User: The target is a CAP domain-containing protein from Deinococcus pimensis, possibly just one domain of it, and the binder is a 63-residue minibinder.

Target: GGVTCPDGRGSAAARPLTSEPRLARAAQAQADFISSSGEVTHDGPDGSTPRDRAAVQGVKQGAVTEIVYLAQRPSVERAVTWWVHSDVHCAILADDRYDHAGVAVRRGPGGTAYVVVLGGPGE

Starting binder: LNLDGLSPRARRHTLVVYSLLRPAAKREFGLRPGELDRIDAAARRRAEENPDEDDERASAYAR

This is the structural model for those sequences.
């Protein structure tokens, strides 16, 4: 038995996610905080939301969301495996509202944080 | 990385995220390409051998 993760709304032929450096910088800020503090949270140290952090980097239109993973001895495969086996995380990955992504990986005293910020539609 | 069971969009988007995370991790840890694969394999084995280990946490932003 596995987790079923169907496509979200929209066409299966929708464009793939495109790398977005500004969203990567937003992801970096949160990864720094999570890896430093050890808190698994979407609130920044200043109370910012994922949308706020994206806006600081210049992404001011479209939806913005965020998924995170924190572990002491992590791997990219473990992070992705965890997300796709979670209904909520997998639904976000499948959601066609988002056409841009930025990621960050940071080590710190609280563990290693993997952060994905998704945004869209762009422009 | 096993993505069996995912819809076509979920699989495609997951692979993009995976492809972005690998170089980010390589840069953060200073790894050569083969080292990242070995880390993934070791982490997979540890998870299989220690299913009750509580060292992984995750969260998704709800709106």
């Amino acid at each position: 038995g596995g987790v079923t993760c169907p496509d979200g709304r929209g066409s299966a032929a929708a464009r793939p996610l495109t790398s977005e450096p500004r969203l990567a910088r937003a992801a970096q800020a949160q990864a720094d905080f999570i890896s430093s503090s050890g808190e698994v949270t979407h609130d920044g140290p200043d109370g910012s939301t994922p949308r706020d952090r994206a806006a600081v980097q210049g992404v001011k239109q479209g939806a913005v969301t965020e998924i995170v993973y924190l572990a002491q001895r992590p791997s990219v495969e473990r992070a992705v495996t965890w997300w796709v086996h979670s209904d909520v995380h997998c639904a976000i990955l499948a959601d066609d509202r988002y056409d841009h992504a930025g990621v960050a990986v940071r080590r710190g005293p609280g563990g290693t944080a993997y952060v994905v910020v998704l945004g869209g539609p762009g422009e | 990385l096993n993505l069996d069971g995912l819809s076509p969009r979920a699989r495609r988007h997951t692979l993009v995220v995976y492809s972005l995370l690998r170089p980010a991790a390589k840069r953060e840890f200073g790894l050569r390409p083969g080292e990242l694969d070995r880390i993934d394999a070791a982490a997979r084995r540890r998870a299989e051998e220690n299913p009750d280990e509580d060292d992984e946490r995750a969260s998704a932003y709800a709106r």

What is the site like?

Reply: The binder's first helix lies across a largely hydrophobic surface that includes target V76, V80, V84, V103 and V105. Its second helix faces a polar stretch from target R73 to R78, and a short strand near its C-terminus pairs with the target strand carrying V68 and L70. All structures and outcomes here are computed, not measured, with each effect coming from a comparison of predicted interfaces.

User: Each step mutates the parent, meaning the best design so far. What does F29L do, at the end of the binder's first helix?

Reply: It gives a predicted gain and becomes the parent. Phenylalanine rests against target R107 and T112, whereas leucine keeps R107 and meets P74 instead of T112. The smaller, branched side chain may fit better between the proline ring and the arginine's hydrocarbon stem.

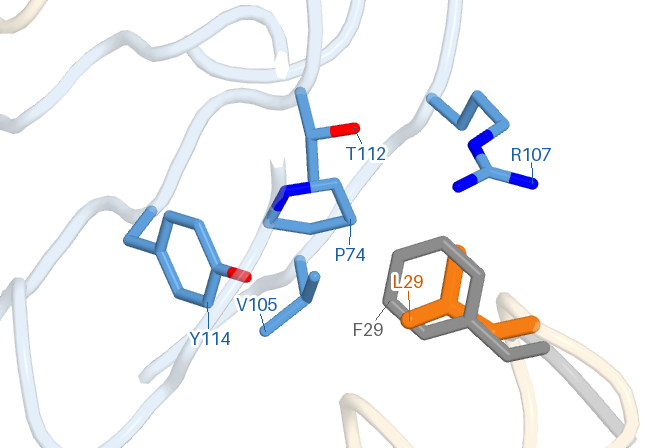
F29L near target P74, R107 and T112, with the old side chain gray, the new one orange and target residues blue. Dashes in these pictures mark polar contacts in a single prediction; the text follows the consensus of the predictions, so the two can differ.

User: What about A43M, in the second helix?

Reply: The prediction is essentially unchanged, so the parent stays. Alanine touches target R78, and methionine extends to R73 and S75 as well, but binder L29 loses target P74. There is room for a longer side chain, though filling it brings no net benefit.

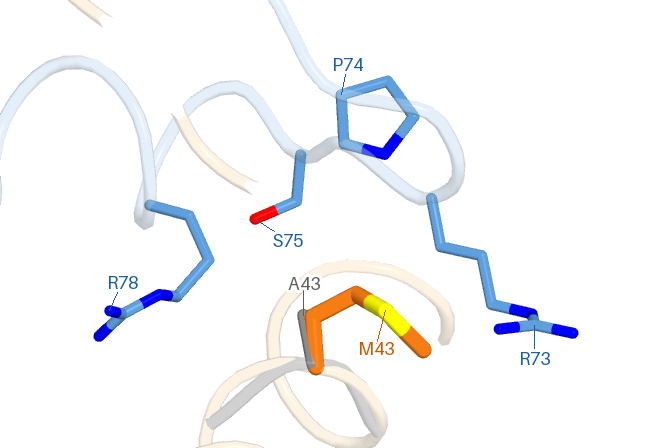
A43M with target R73, S75 and R78.

User: And Y18A, midway along the first helix?

Reply: It comes out about level and is not kept. Tyrosine lies against target V76 and V80, which alanine only grazes. The aromatic ring therefore seems dispensable, despite its place on the hydrophobic surface.

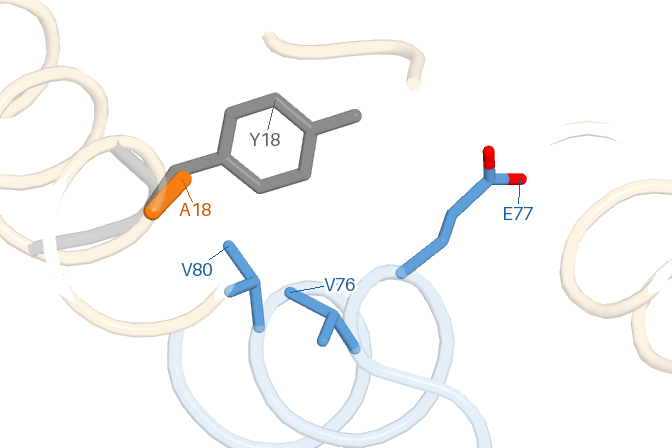
Y18A with target V76, E77 and V80.

User: How does D40R fare in the second helix?

Reply: The result is a large predicted loss. Aspartate hydrogen-bonds to target S75 and the backbone of V76 and E77, while arginine finds no lasting contact. Binder R44 also loses its salt bridge to target E77, and binder A43 and R46 lose their contacts. Aspartate probably caps the exposed backbone NH groups at the start of the target helix, which arginine cannot do. That role appears to outweigh any repulsion from target E77.

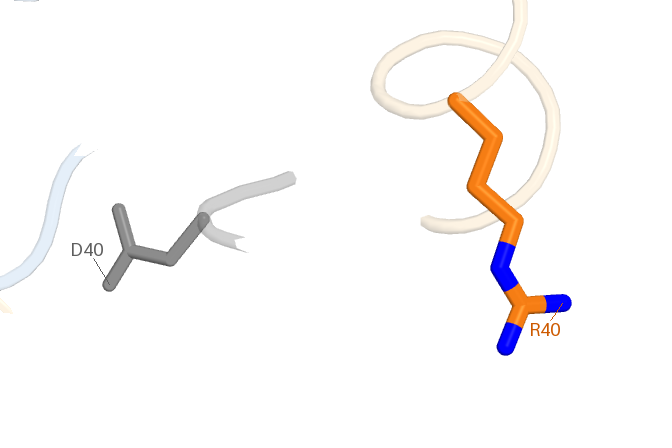
D40R, with the old binder laid onto the new pose and no target residue close enough to be drawn.

User: What happens with A60G, in the binder's strand?

Reply: A predicted loss follows. Glycine retains the backbone hydrogen bonds to target H42 and H89, but lacks the methyl group that alanine sets against H89. That missing contact may account for the result, along with glycine's greater flexibility, which tends to weaken a strand.

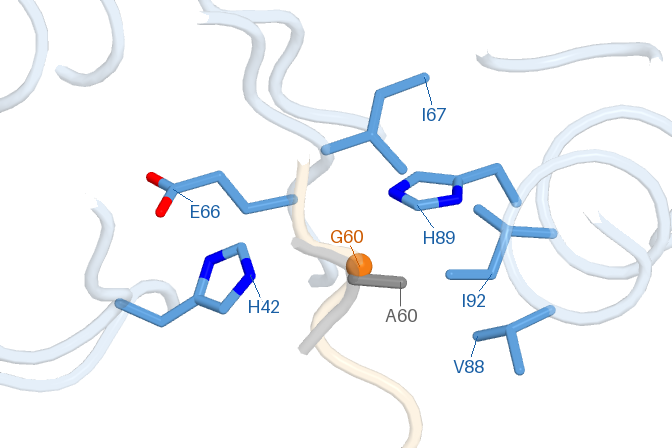
A60G with target H42, H89 and nearby residues.

User: And D40E?

Reply: That is a predicted loss, though a smaller one than with arginine. Glutamate keeps the hydrogen bonds to target S75 and the backbone of V76 and E77. However, binder A43 loses target R78, and binder L6 loses target C5. The extra methylene may shift the binder to preserve those bonds, suggesting that length matters here as well as charge.

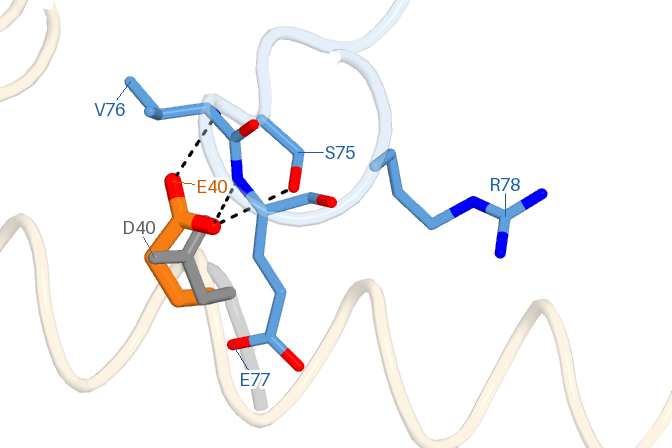
D40E with target S75, V76, E77 and R78.

User: What does L6M do in the N-terminal loop?

Reply: It makes no appreciable difference, and leucine stays. Both side chains touch target C5 and V84, and methionine adds contact and a backbone hydrogen bond with V3. Binder R9 gains a salt bridge to target D7 but stops nestling against A94. The loop seems able to rearrange without improving the interface overall.

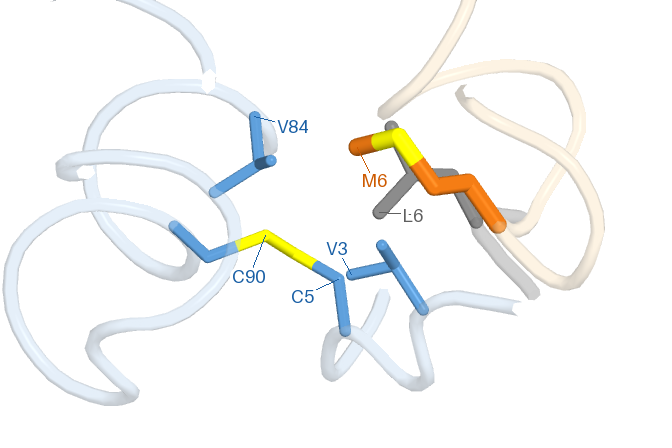
L6M with target V3, C5 and V84.

User: How about Y18K?

Reply: Lysine brings a predicted loss. It still touches target V80 but gives up tyrosine's contact with V76. Since alanine is tolerated here, lost packing alone is an unlikely explanation. More plausibly, a charged group is costly beside these valines.

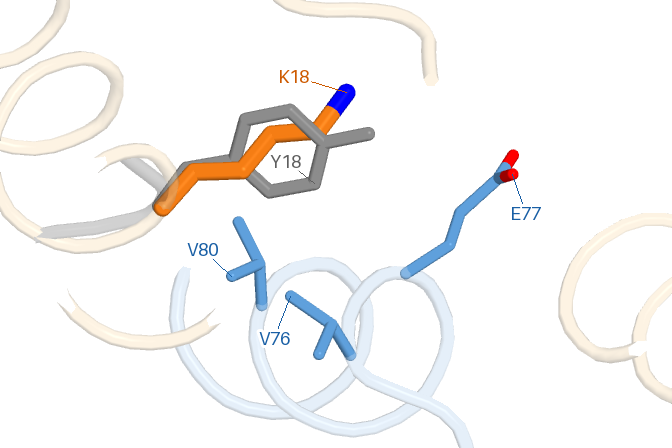
Y18K with target V76, E77 and V80.

User: And S7F, just before the first helix?

Reply: The outcome is neutral, so the parent is unchanged. Serine sits against target D7, and phenylalanine does the same. The ring finds no new partner, which suggests that added hydrophobic bulk has little to offer at this edge of the site.

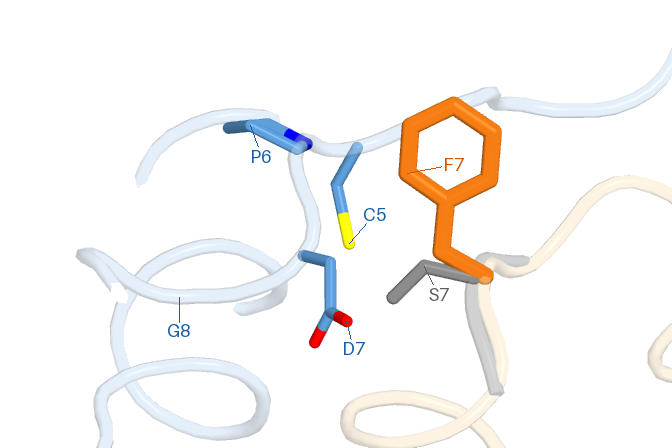
S7F with target C5, P6, D7 and G8.

User: What comes of L29Q?

Reply: It produces a large predicted loss. Leucine fits against target P74 and R107, but glutamine makes no persistent contact. The effect reaches the second helix, where binder D40 loses its hydrogen bonds to target S75, V76 and E77. A hydrophobic residue at binder position 29, whether phenylalanine or leucine, may help seat both helices.

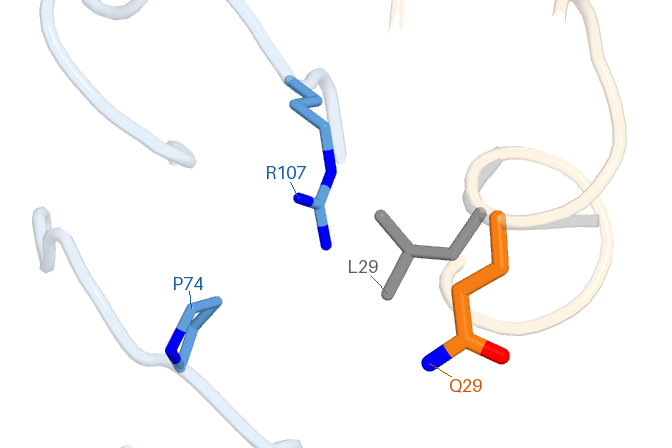
L29Q with target P74 and R107.

User: What about A24D, in the first helix?

Reply: This step registers a predicted loss. Alanine lies against target V105, whereas aspartate touches A104 and hydrogen-bonds to the V105 backbone. The new bond probably fails to repay the cost of drawing a carboxylate away from water and giving up a nonpolar contact.

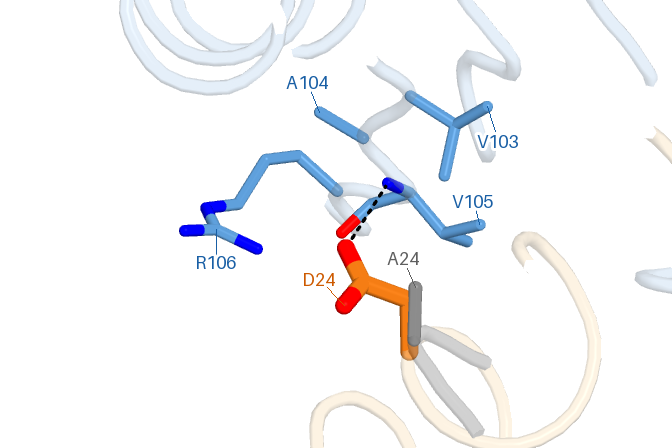
A24D with target V103, A104 and V105.

User: And E53A, in the loop after the second helix?

Reply: Here there is a predicted gain, and F29L/E53A becomes the parent. Glutamate forms a salt bridge with target R73, which alanine hardly reaches. The neighbouring binder D54 takes over that salt bridge and adds a backbone hydrogen bond with target Q72. Removing a competing acid may let the loop settle into a better arrangement.

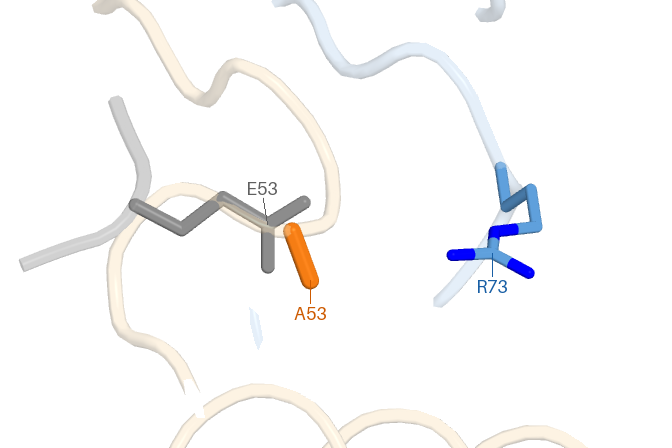
E53A with target R73, the old binder laid onto the new pose.

User: How does V16F do in the first helix?

Reply: The prediction holds about steady, and valine is retained. Valine touches target L17, and phenylalanine spreads onto T18 and S19 too, while binder L20 loses target S19. The ring seems partly to take over surface that a neighbour already covers.

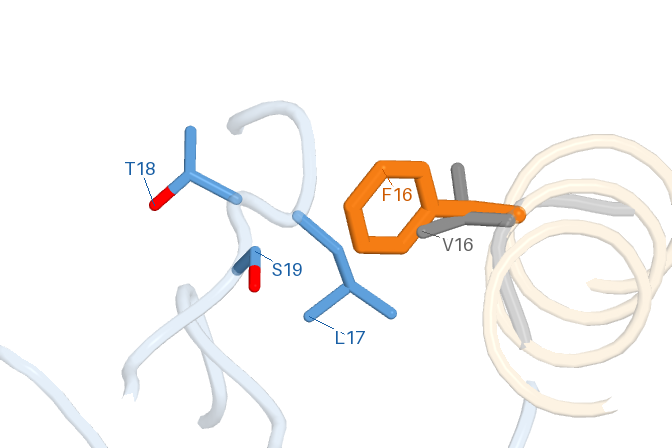
V16F with target L17, T18 and S19.

User: What is the effect of R46K, in the second helix?

Reply: A predicted loss. Arginine lies against target R73 despite their shared charge, and lysine also touches it. But binder D54 loses both its salt bridge to target R73 and its backbone bond to Q72, with binder D55 pairing with R73 instead. Arginines can stack through their flat guanidinium groups, so binder R46 may hold target R73 in a position that suits the loop.

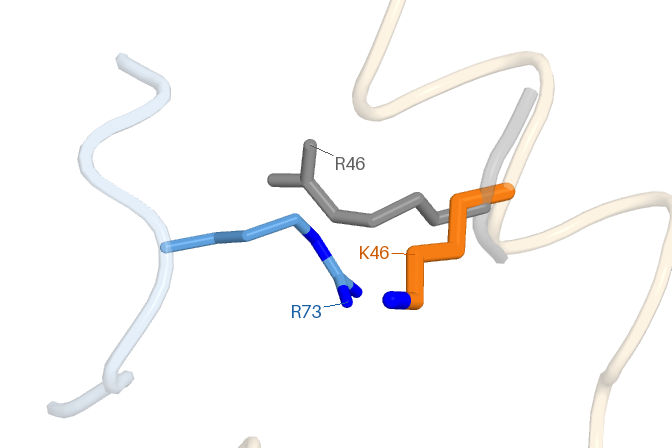
R46K with target R73.

User: What does L29Q do now that the parent carries E53A?

Reply: Again the predicted loss is large. Glutamine abandons target P74 and only brushes R107. Binder D40 loses hydrogen bonds to target S75 and V76, and binder L36 comes away from V76. Seeing this in both parents strengthens the inference that binder position 29 supports the second helix's placement.

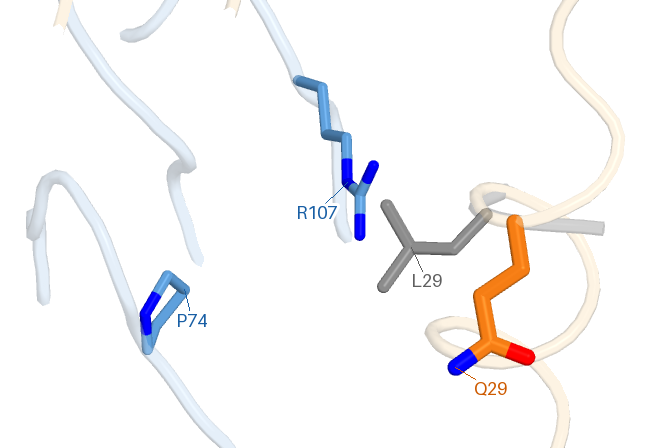
L29Q with target P74 and R107.

User: And L20M, in the first helix?

Reply: It is roughly a tie, so leucine remains. Both residues touch target S19 and V103, and methionine also reaches A101 and G102. Either hydrophobic side chain appears adequate, and the wider reach brings no clear advantage.

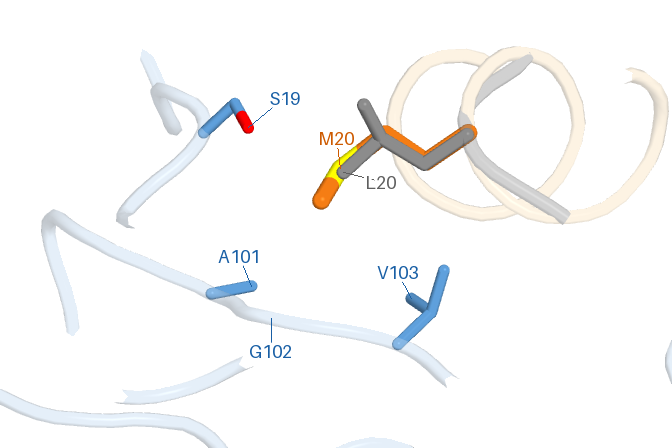
L20M with target S19, A101, G102 and V103.

User: How does R46N turn out?

Reply: Asparagine leads to a predicted loss. It scarcely reaches target R73, where arginine makes close contact, and binder D54 again loses its bonds to target Q72 and R73. Keeping the positive charge with lysine and removing it with asparagine both disrupt the loop, which points to arginine's shape as the useful feature.

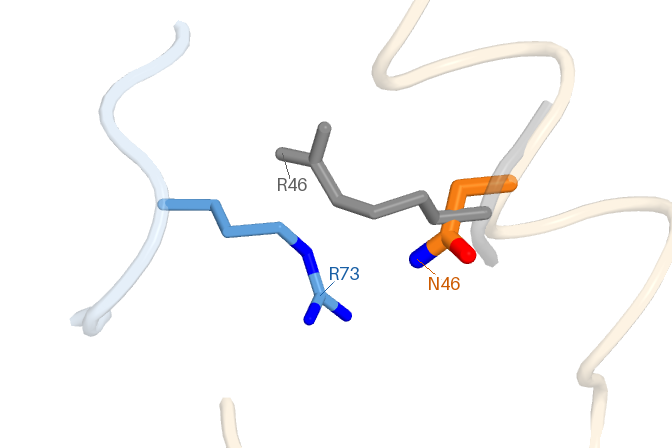
R46N with target R73.

User: Which design is best overall?

Reply: F29L/E53A, which shows a large predicted gain over the start and has a confidently modelled interface.

Final binder: LNLDGLSPRARRHTLVVYSLLRPAAKRELGLRPGELDRIDAAARRRAEENPDADDERASAYAR

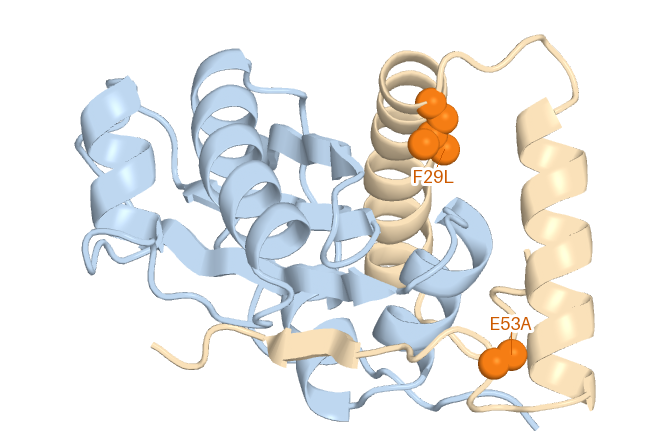
The whole final complex, with the target pale blue, the binder pale orange and the side chains that differ from the start as orange spheres.

User: So what does this target want from a binder?

Reply: The predictions depend most on binder positions 29 and 40. They favor leucine at 29, against target P74 and R107, and aspartate at 40, bonded to the start of the target helix at S75 to E77. Around target Q72 and R73, they favor binder R46 together with A53, an arrangement in which binder D54 engages both. Alanine suits binder position 24, against target V105, and position 60, against target H89. Binder L21 on the hydrophobic surface and the strand's backbone pairing also feature in the modelled interface, though no step tests them directly.

The predictions disfavor glutamine at binder position 29, arginine or glutamate at 40, lysine or asparagine at 46, and glycine at 60. They also argue against placing charges beside the target's valines, as with lysine at binder position 18 or aspartate at 24. The substitutions tried at binder positions 6, 7, 16, 20 and 43 are tolerated without a predicted gain, so the models favor a precise fit at a few positions over simply touching more of the target.